The antibody Fv studied here covered a patch of helix and loop on YuzD, a disulfide oxidoreductase from Bacillales.

Target sequence: MGVKVTVYGSDVRCASCVNAPGSKETYEWIQAAIARKYGEKAAISYSYFDINRDDQPDADDTLLEQLQSDELFYPLVLVEEEIVGEGSPRLKPIYKALESHGIAEPSST

Starting design: VH: QVQLKQSGAELMKPGASVKISCKATGYTSDDLIMEWVKQRPGHGLEWIGEIYLDVDLINYNEKFKGKATLTADTSSNTAYMQLSSLTSEDSAVYYCARKVMGSSGGILSFVFDFWGQGTSVTVSS VL: DIQLTQSPASLSASVGETVTITCRASGNIDNKLAWYQQKQGKSPQLLVYNANNLADGVPSRFSGSGSGTQYSLKINSLQPEDFGNYYCQHAGPFLSTFGGGTKLELK

Structure prediction before any mutation:
């Protein structure tokens, strides 16, 4: 497919996090931001895993356990196998990781 | 506390270009998003465009493509807007503002929480 | 593209009155609406975000409401410092638009 972008998140809000953006909404924002910079036809594939489901064979079970035990914080963002954001992901680490895997902006002219 | 300081007023001739600066000071995160807004007397607020300083992502209101050019110096947290081919229609106060994500109940939205003092541009007729 | 229609364009009121300003979106914006106050000669300042959340330091006499395409800003018991211009705004991650504004004047 292409360079993988993976997000682990939850639809369930914690009681102390009522004002935080949702993980699905963050995932959609990340996709839109990547498309704005690299184009919609860039060789990037997206996956989303819910940390509260146990029927996800492609999910990393170690990451799921770490997120469930608060060793890592969702939304967790990976480019390939590299964690590039957790809790409050930012665009710069995501873009840097994509470029290190060969993703380039369309012609700058 | 974040503060946005804009460059001073400009008196320009038709056909010239002008470059306005906006510097963010105080605590700022690595994800500074700078917005530009035009206000002519009696015309309200018009959104011009924005620049994500850290990643040099730029979005324009279609109306201002070709008129406005946005750039930034990320090391100094300074954004710039250049207005080209000035006419009397470009006489206005120009504001910069910081955009941040606002949320409530998991709804993602964006707001302009701090504004610069404005830069008056007057194009002589 | 979303267009915002703000009404009334101008409003006169006395101190102590309650006023309501409306903002209609050309399509559903899912409460992604902000309100700004601009006093004469000053920069705009954020009042309300996400349709109904007050920004820090905004007096409780201000309240926002609405959903879908119809939104309102209500100012209870007007104070002298409340006169000026009010703008609604819809801002997405990559696009923004403002309403036409409402001038609130002392009667």

Numbering is sequential along each chain. Binder residues are marked VH or VL, and unmarked residues belong to the target. One helix presented Glu25, Trp29, Ala32, Ala33, Arg36 and Lys37, with a loop bearing Asn19 and Pro21 nearby. A second loop, bearing Ser88 and Arg90, led into the helix carrying Leu91, Lys92 and Tyr95. All structures and outcomes below are model predictions, untested by experiment. Each round mutated the best design so far, the incumbent, and was compared with it.

## Round 1: VH 29, 52 and 54

VH Ser29 to Asp, VH Tyr52 to Phe and VH Asp54 to Glu together came out ahead in the prediction. In CDR-H2, VH Asp54 had only grazed Lys92, whereas the longer glutamate packed against it and formed a salt bridge. VH Phe52 kept the tyrosine's contact with Leu91, VH Asp29 came just within reach of Arg90, and VH Met101 gained packing on Trp29. Better charge pairing may have helped, although no mutation was tested alone. All three were carried forward.

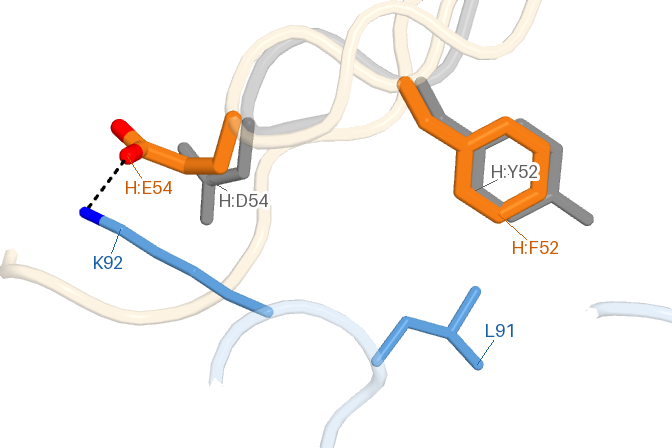
VH Tyr52 to Phe and VH Asp54 to Glu beside Leu91 and Lys92, with old side chains gray, new ones orange and target residues blue. Throughout, dashed lines are the polar contacts of just the one model drawn; the description keeps to bonds found in a majority of the models.

## Round 2: VH 59 and 105, VL 95

VH Asn59 to Tyr, VH Gly105 to Gln and VL Leu95 to Met were strongly disfavored by the calculation, which found no reliable binding pose. VH Asn59 had packed against Arg36 and hydrogen-bonded to it, while VH Gly105 and VL Leu95 had only brushed Arg13 and Arg36, respectively. Losing the asparagine's bond was one plausible cause. The incumbent stayed.

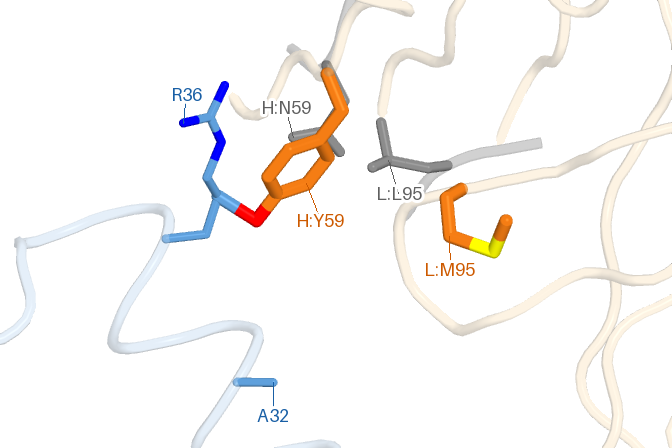
VH Asn59 to Tyr and VL Leu95 to Met near Ala32 and Arg36.

## Round 3: VH 108

VH Leu108 to Asp scored far below the incumbent and was discarded. This CDR-H3 leucine had packed against Pro21 and Glu25, with its backbone hydrogen-bonded to Glu25. The variant could not be placed reliably. Aspartate probably removed useful nonpolar surface while setting one negative charge beside another.

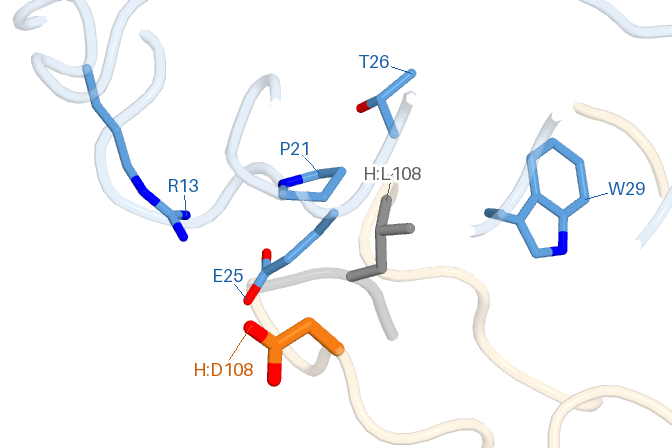
VH Leu108 to Asp among Pro21, Glu25 and Trp29.

## Round 4: VH 31 and VL 32

Pairing VH Asp31 to Ile with VL Lys32 to Phe was predicted to weaken binding greatly. Both original residues had formed salt bridges, VH Asp31 with Arg90 and VL Lys32 with Glu25. Nonpolar side chains could replace neither bridge, which may explain why no dependable pose emerged. Neither mutation was kept.

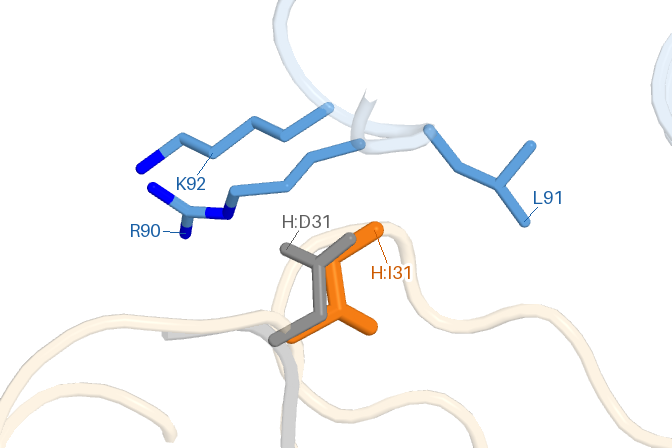
VH Asp31 to Ile near Arg90, Leu91 and Lys92, with the variant laid onto the earlier design's pose.

## Round 5: VL 95

VL Leu95 to Trp came out behind in the prediction. The leucine, in CDR-L3, had lightly touched Arg36, but the tryptophan made no lasting target contact. VL Pro93 gained packing on Trp29, so the contacts did not clearly explain the decline. Leucine was retained.

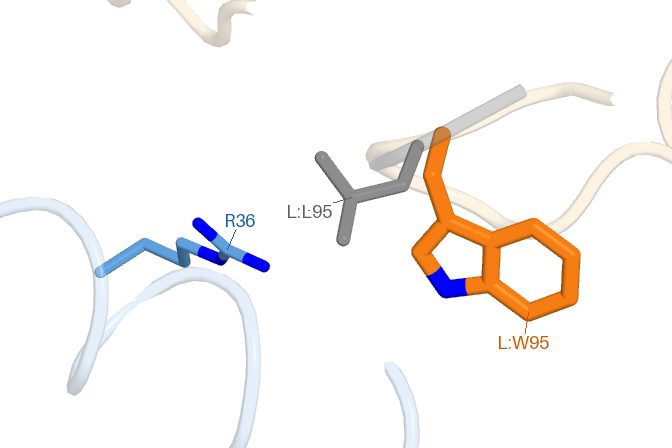
VL Leu95 to Trp near Arg36.

## Round 6: VH 31 and 101

The calculation heavily disfavored VH Asp31 to Trp combined with VH Met101 to Leu. The aspartate had paired with Arg90 and the methionine had lain against Trp29; the variant had no trustworthy pose. As in round 4, the negative charge at VH 31 was removed, but the branched leucine might also have fitted poorly. The incumbent was unchanged.

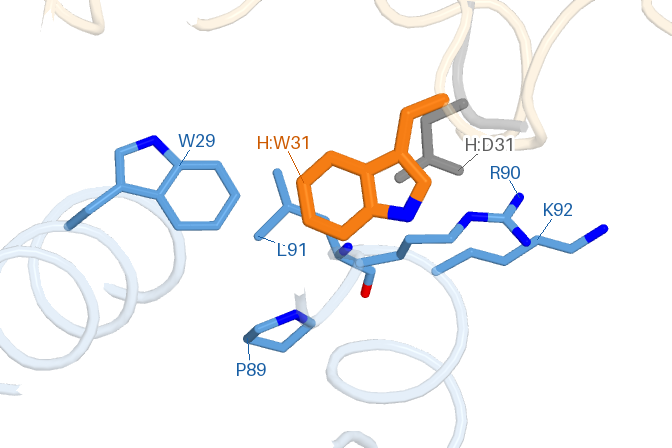
VH Asp31 to Trp near Arg90, Leu91 and Trp29, with the variant overlaid on the earlier design's pose.

## Round 7: VH 30 and 102

VH Asp30 to Asn with VH Gly102 to Tyr scored far above the incumbent. VH 30 only skimmed Arg90 before and after, whereas the tyrosine packed against Asn19 from a position that had made no stable contact. Elsewhere, VH Phe52 gained packing on Trp29 and VH Met101 on Pro21, and VH Glu54 switched its salt bridge from Lys92 to Arg90. VH Ser103 lost its hydrogen bonds to the backbone of Asn19 and Ala20.

The added packing appeared to outweigh those lost bonds, though the credit could not be divided between the mutations. Both entered the new incumbent.

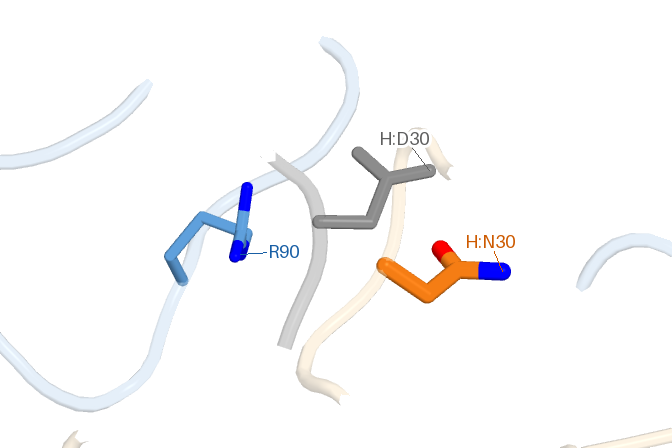
VH Asp30 to Asn beside Arg90, with the old binder laid onto the new pose.

## Round 8: VH 29, 31 and 108

VH Asp29 to Gln, VH Asp31 to Pro and VH Leu108 to Phe fell far behind in the prediction and were dropped. VH Asp29 had been marginal, but VH Asp31 had by now packed against Arg90 and Leu91, paired with the arginine's charge and hydrogen-bonded to the leucine's backbone. Proline could supply neither polar interaction, and phenylalanine may have been too bulky where VH Leu108 had met Pro21. No credible pose remained.

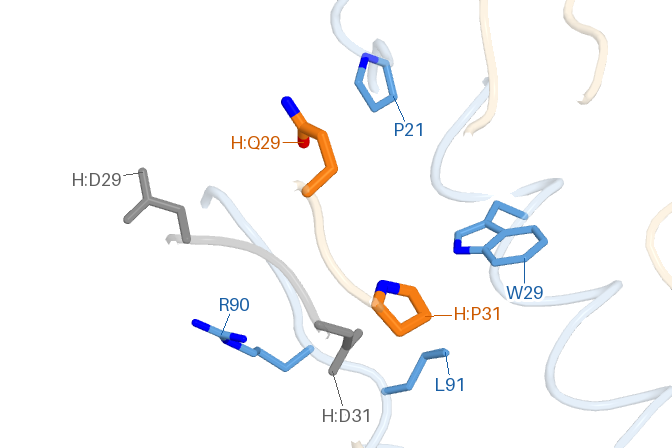
VH Asp31 to Pro and VH Asp29 to Gln, shown with Arg90, Leu91, Pro21 and Trp29.

## Round 9: VH 101 and 107

VH Met101 to Ile with VH Ile107 to Met was strongly disfavored by the calculation. VH Met101 had spanned Pro21 and Trp29, but isoleucine reached only Trp29. VH 107 grazed Glu25 in both designs. VH Phe52 also lost Trp29, VH Asp31 lost its bond to the Leu91 backbone, and VH Glu54 returned from Arg90 to Lys92.

New contacts from the VH Val55 backbone to Lys37 and from VH Ser103 to Pro21 did not compensate. With round 6, this suggested that methionine's long, unbranched chain suited VH 101, although both rounds included a second mutation. The incumbent stood.

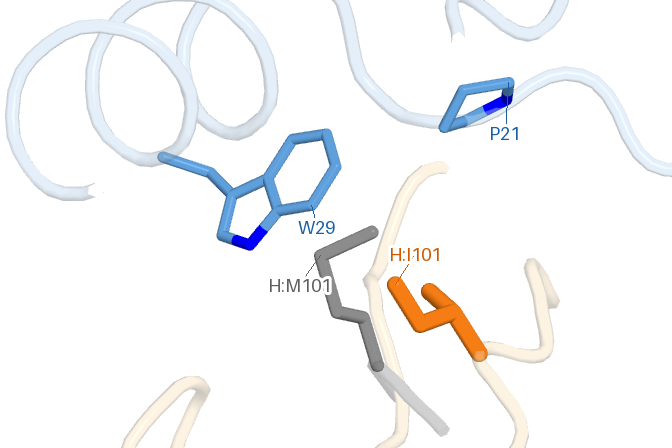
VH Met101 to Ile beside Pro21 and Trp29.

## Round 10: VH 59 and 110, VL 95

VH Asn59 to Ile, VH Phe110 to Ser and VL Leu95 to Ile scored far below the incumbent, with no reliable pose. Isoleucine could not reproduce the hydrogen bond from VH Asn59 to Arg36, and serine lacked the ring that VH Phe110 had set against Trp29. Either loss could have mattered; VL Leu95 had only brushed Arg36. None was adopted.

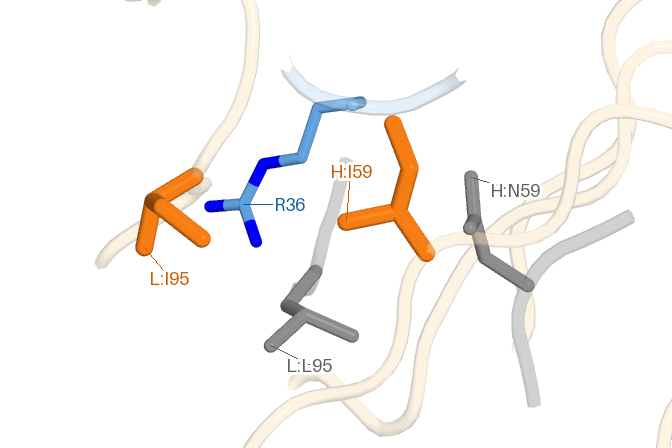
VH Asn59 to Ile and VL Leu95 to Ile near Arg36.

## Round 11: VH 57 and VL 94

VH Leu57 to Trp together with VL Phe94 to Met was predicted to weaken binding sharply. VH Leu57 had rested against Arg36, and VL Phe94 against Trp29, Ala32 and Arg36. Reshaping two contacts on the same helix may have spoiled the fit, as the variant could not be positioned with confidence. The pair was set aside.

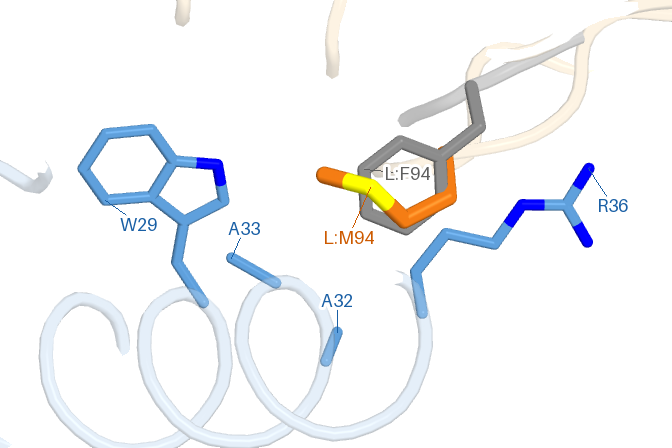
VL Phe94 to Met facing Trp29, Ala32, Ala33 and Arg36.

## Round 12: VL 49

VL Tyr49 to Met was favored by the calculation. This framework tyrosine had hydrogen-bonded to Asn19, while methionine made no persistent target contact. The backbone of VH Ser103, however, gained a hydrogen bond to Asn19. Removing the tyrosine may have freed Asn19 to pair with CDR-H3, an indirect benefit. This variant became the incumbent.

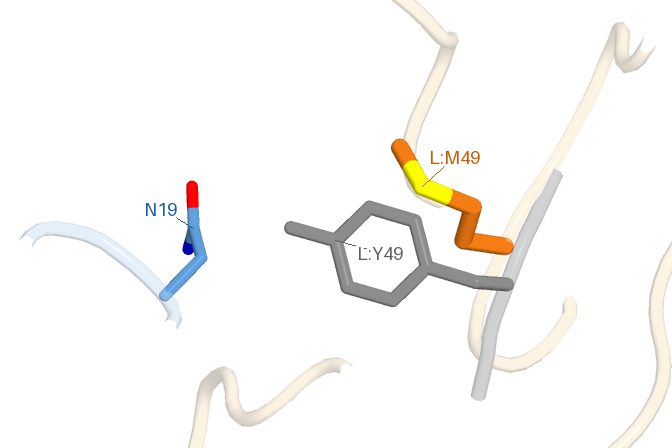
VL Tyr49 to Met near Asn19.

## Round 13: VL 94

VL Phe94 to Glu came out far behind in the prediction and was rejected. The ring had covered Trp29, Ala32 and Arg36, and without it no dependable pose was found. Although glutamate might in principle pair with Arg36, this stretch of helix seemed to need broad nonpolar packing more than an opposite charge.

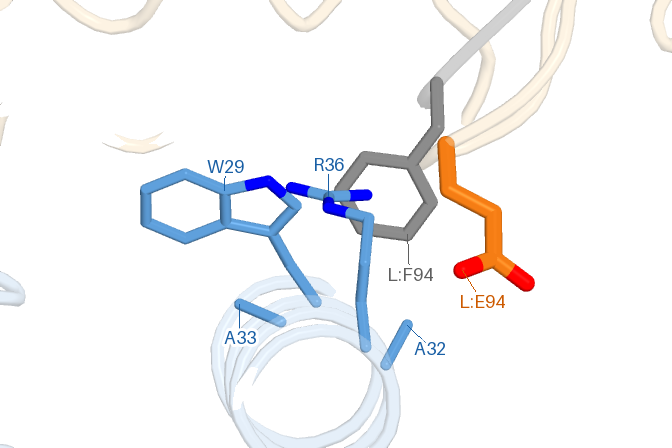
VL Phe94 to Glu facing Trp29, Ala32, Ala33 and Arg36.

## Round 14: VH 29 and 57

The combination of VH Asp29 to Asn and VH Leu57 to Glu scored far below the incumbent, which was retained. VH Asp29 had only skirted Ser88 and Arg90, whereas VH Leu57 had packed against Arg36. The variant lacked a trustworthy pose. Glutamate may again have been a poor substitute for nonpolar contact with the arginine, though the lost charge at VH 29 could have contributed.

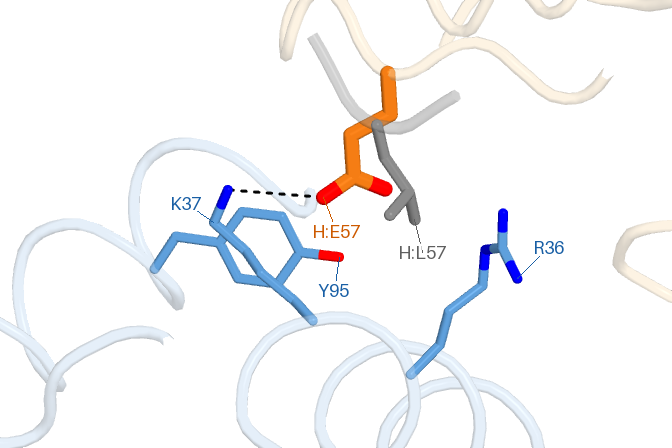
VH Leu57 to Glu near Arg36, Lys37 and Tyr95.

## Round 15: VH 57

On its own, VH Leu57 to Trp was heavily disfavored by the calculation and was not kept. Leucine's packing against Arg36 gave way to an uncertain pose, so this mutation might have sufficed to explain round 11. Taken with round 14, the result suggested that the site suited a side chain both nonpolar and moderate in size.

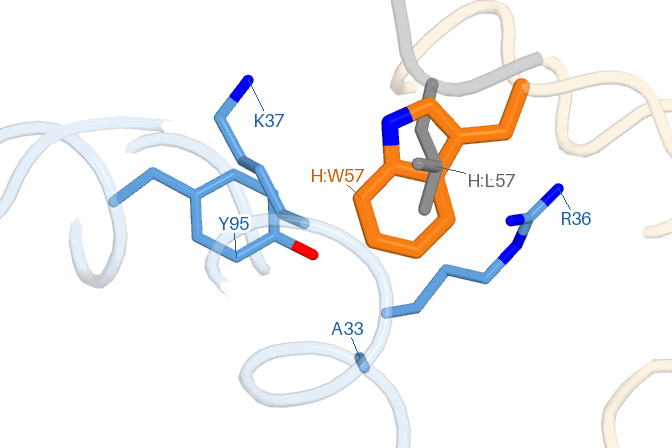
VH Leu57 to Trp among Ala33, Arg36, Lys37 and Tyr95.

## Round 16: VH 106 and 108

VH Gly106 to Leu with VH Leu108 to Lys came out far behind in the prediction, leaving the incumbent in place. The glycine had grazed Glu25, and the leucine had packed against Pro21 and Glu25. Lysine offered a charge complementary to Glu25, yet no reliable pose resulted. Lost leucine packing or reduced loop flexibility could have been responsible.

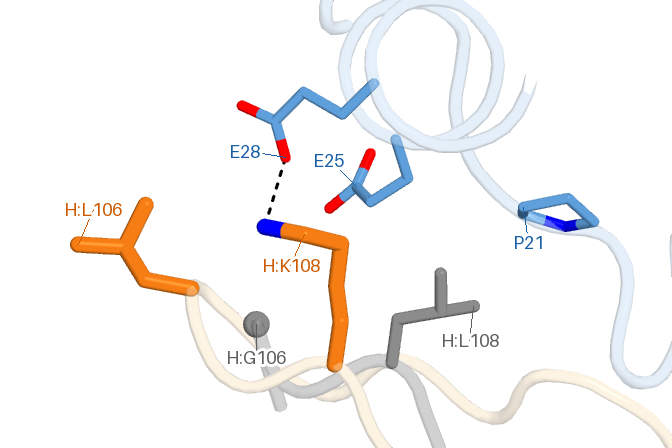
VH Leu108 to Lys and VH Gly106 to Leu near Pro21, Glu25 and Glu28.

## The resulting design

The best design came from round 12 and scored far above the start, with a confidently predicted interface. It carried VH Asp29, VH Asn30, VH Phe52, VH Glu54, VH Tyr102 and VL Met49.

Final design: VH: QVQLKQSGAELMKPGASVKISCKATGYTDNDLIMEWVKQRPGHGLEWIGEIFLEVDLINYNEKFKGKATLTADTSSNTAYMQLSSLTSEDSAVYYCARKVMYSSGGILSFVFDFWGQGTSVTVSS VL: DIQLTQSPASLSASVGETVTITCRASGNIDNKLAWYQQKQGKSPQLLVMNANNLADGVPSRFSGSGSGTQYSLKINSLQPEDFGNYYCQHAGPFLSTFGGGTKLELK

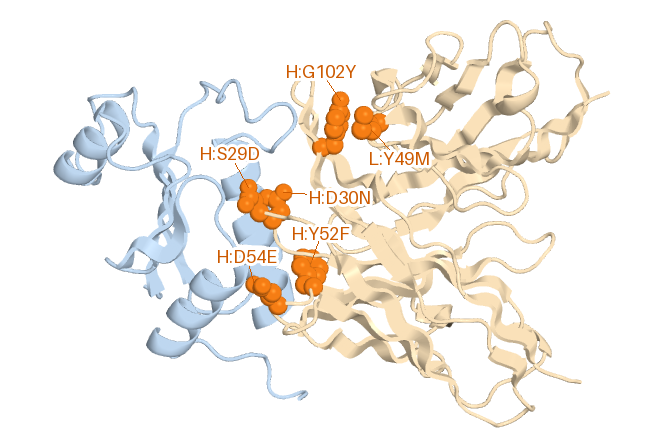
The whole final complex, with the target pale blue, the binder pale orange and side chains that differ from the start as orange spheres.

The predictions favored a nonpolar core around Trp29, formed by VH Phe52, VH Met101, VH Phe110, VL Pro93 and VL Phe94. Medium-sized aliphatic side chains flanked it: VH Leu108 on Pro21 and Glu25, VH Leu57 on Arg36, and VH Val55 on Leu91, Lys92 and Tyr95. Around this core, the favored design offered acidic VH Asp31 and VH Glu54 to Arg90, and hydrogen bonds from VH Asn30 to Ser88 and VH Asn59 to Arg36. Asn19 was met by the ring of VH Tyr102 and the backbone of VH Ser103, with methionine preferred over tyrosine at VL 49.

Single mutations gave the clearest predicted warnings: avoid an acidic side chain at VH 108 or VL 94, and tryptophan at VH 57 or VL 95. Replacing VH Asp31, VH Asn59 or VH Met101 was also disfavored each time, though only alongside other mutations. Overall, the predictions favored preserving close nonpolar packing, even against charged target residues, and directing acidic side chains toward Arg90.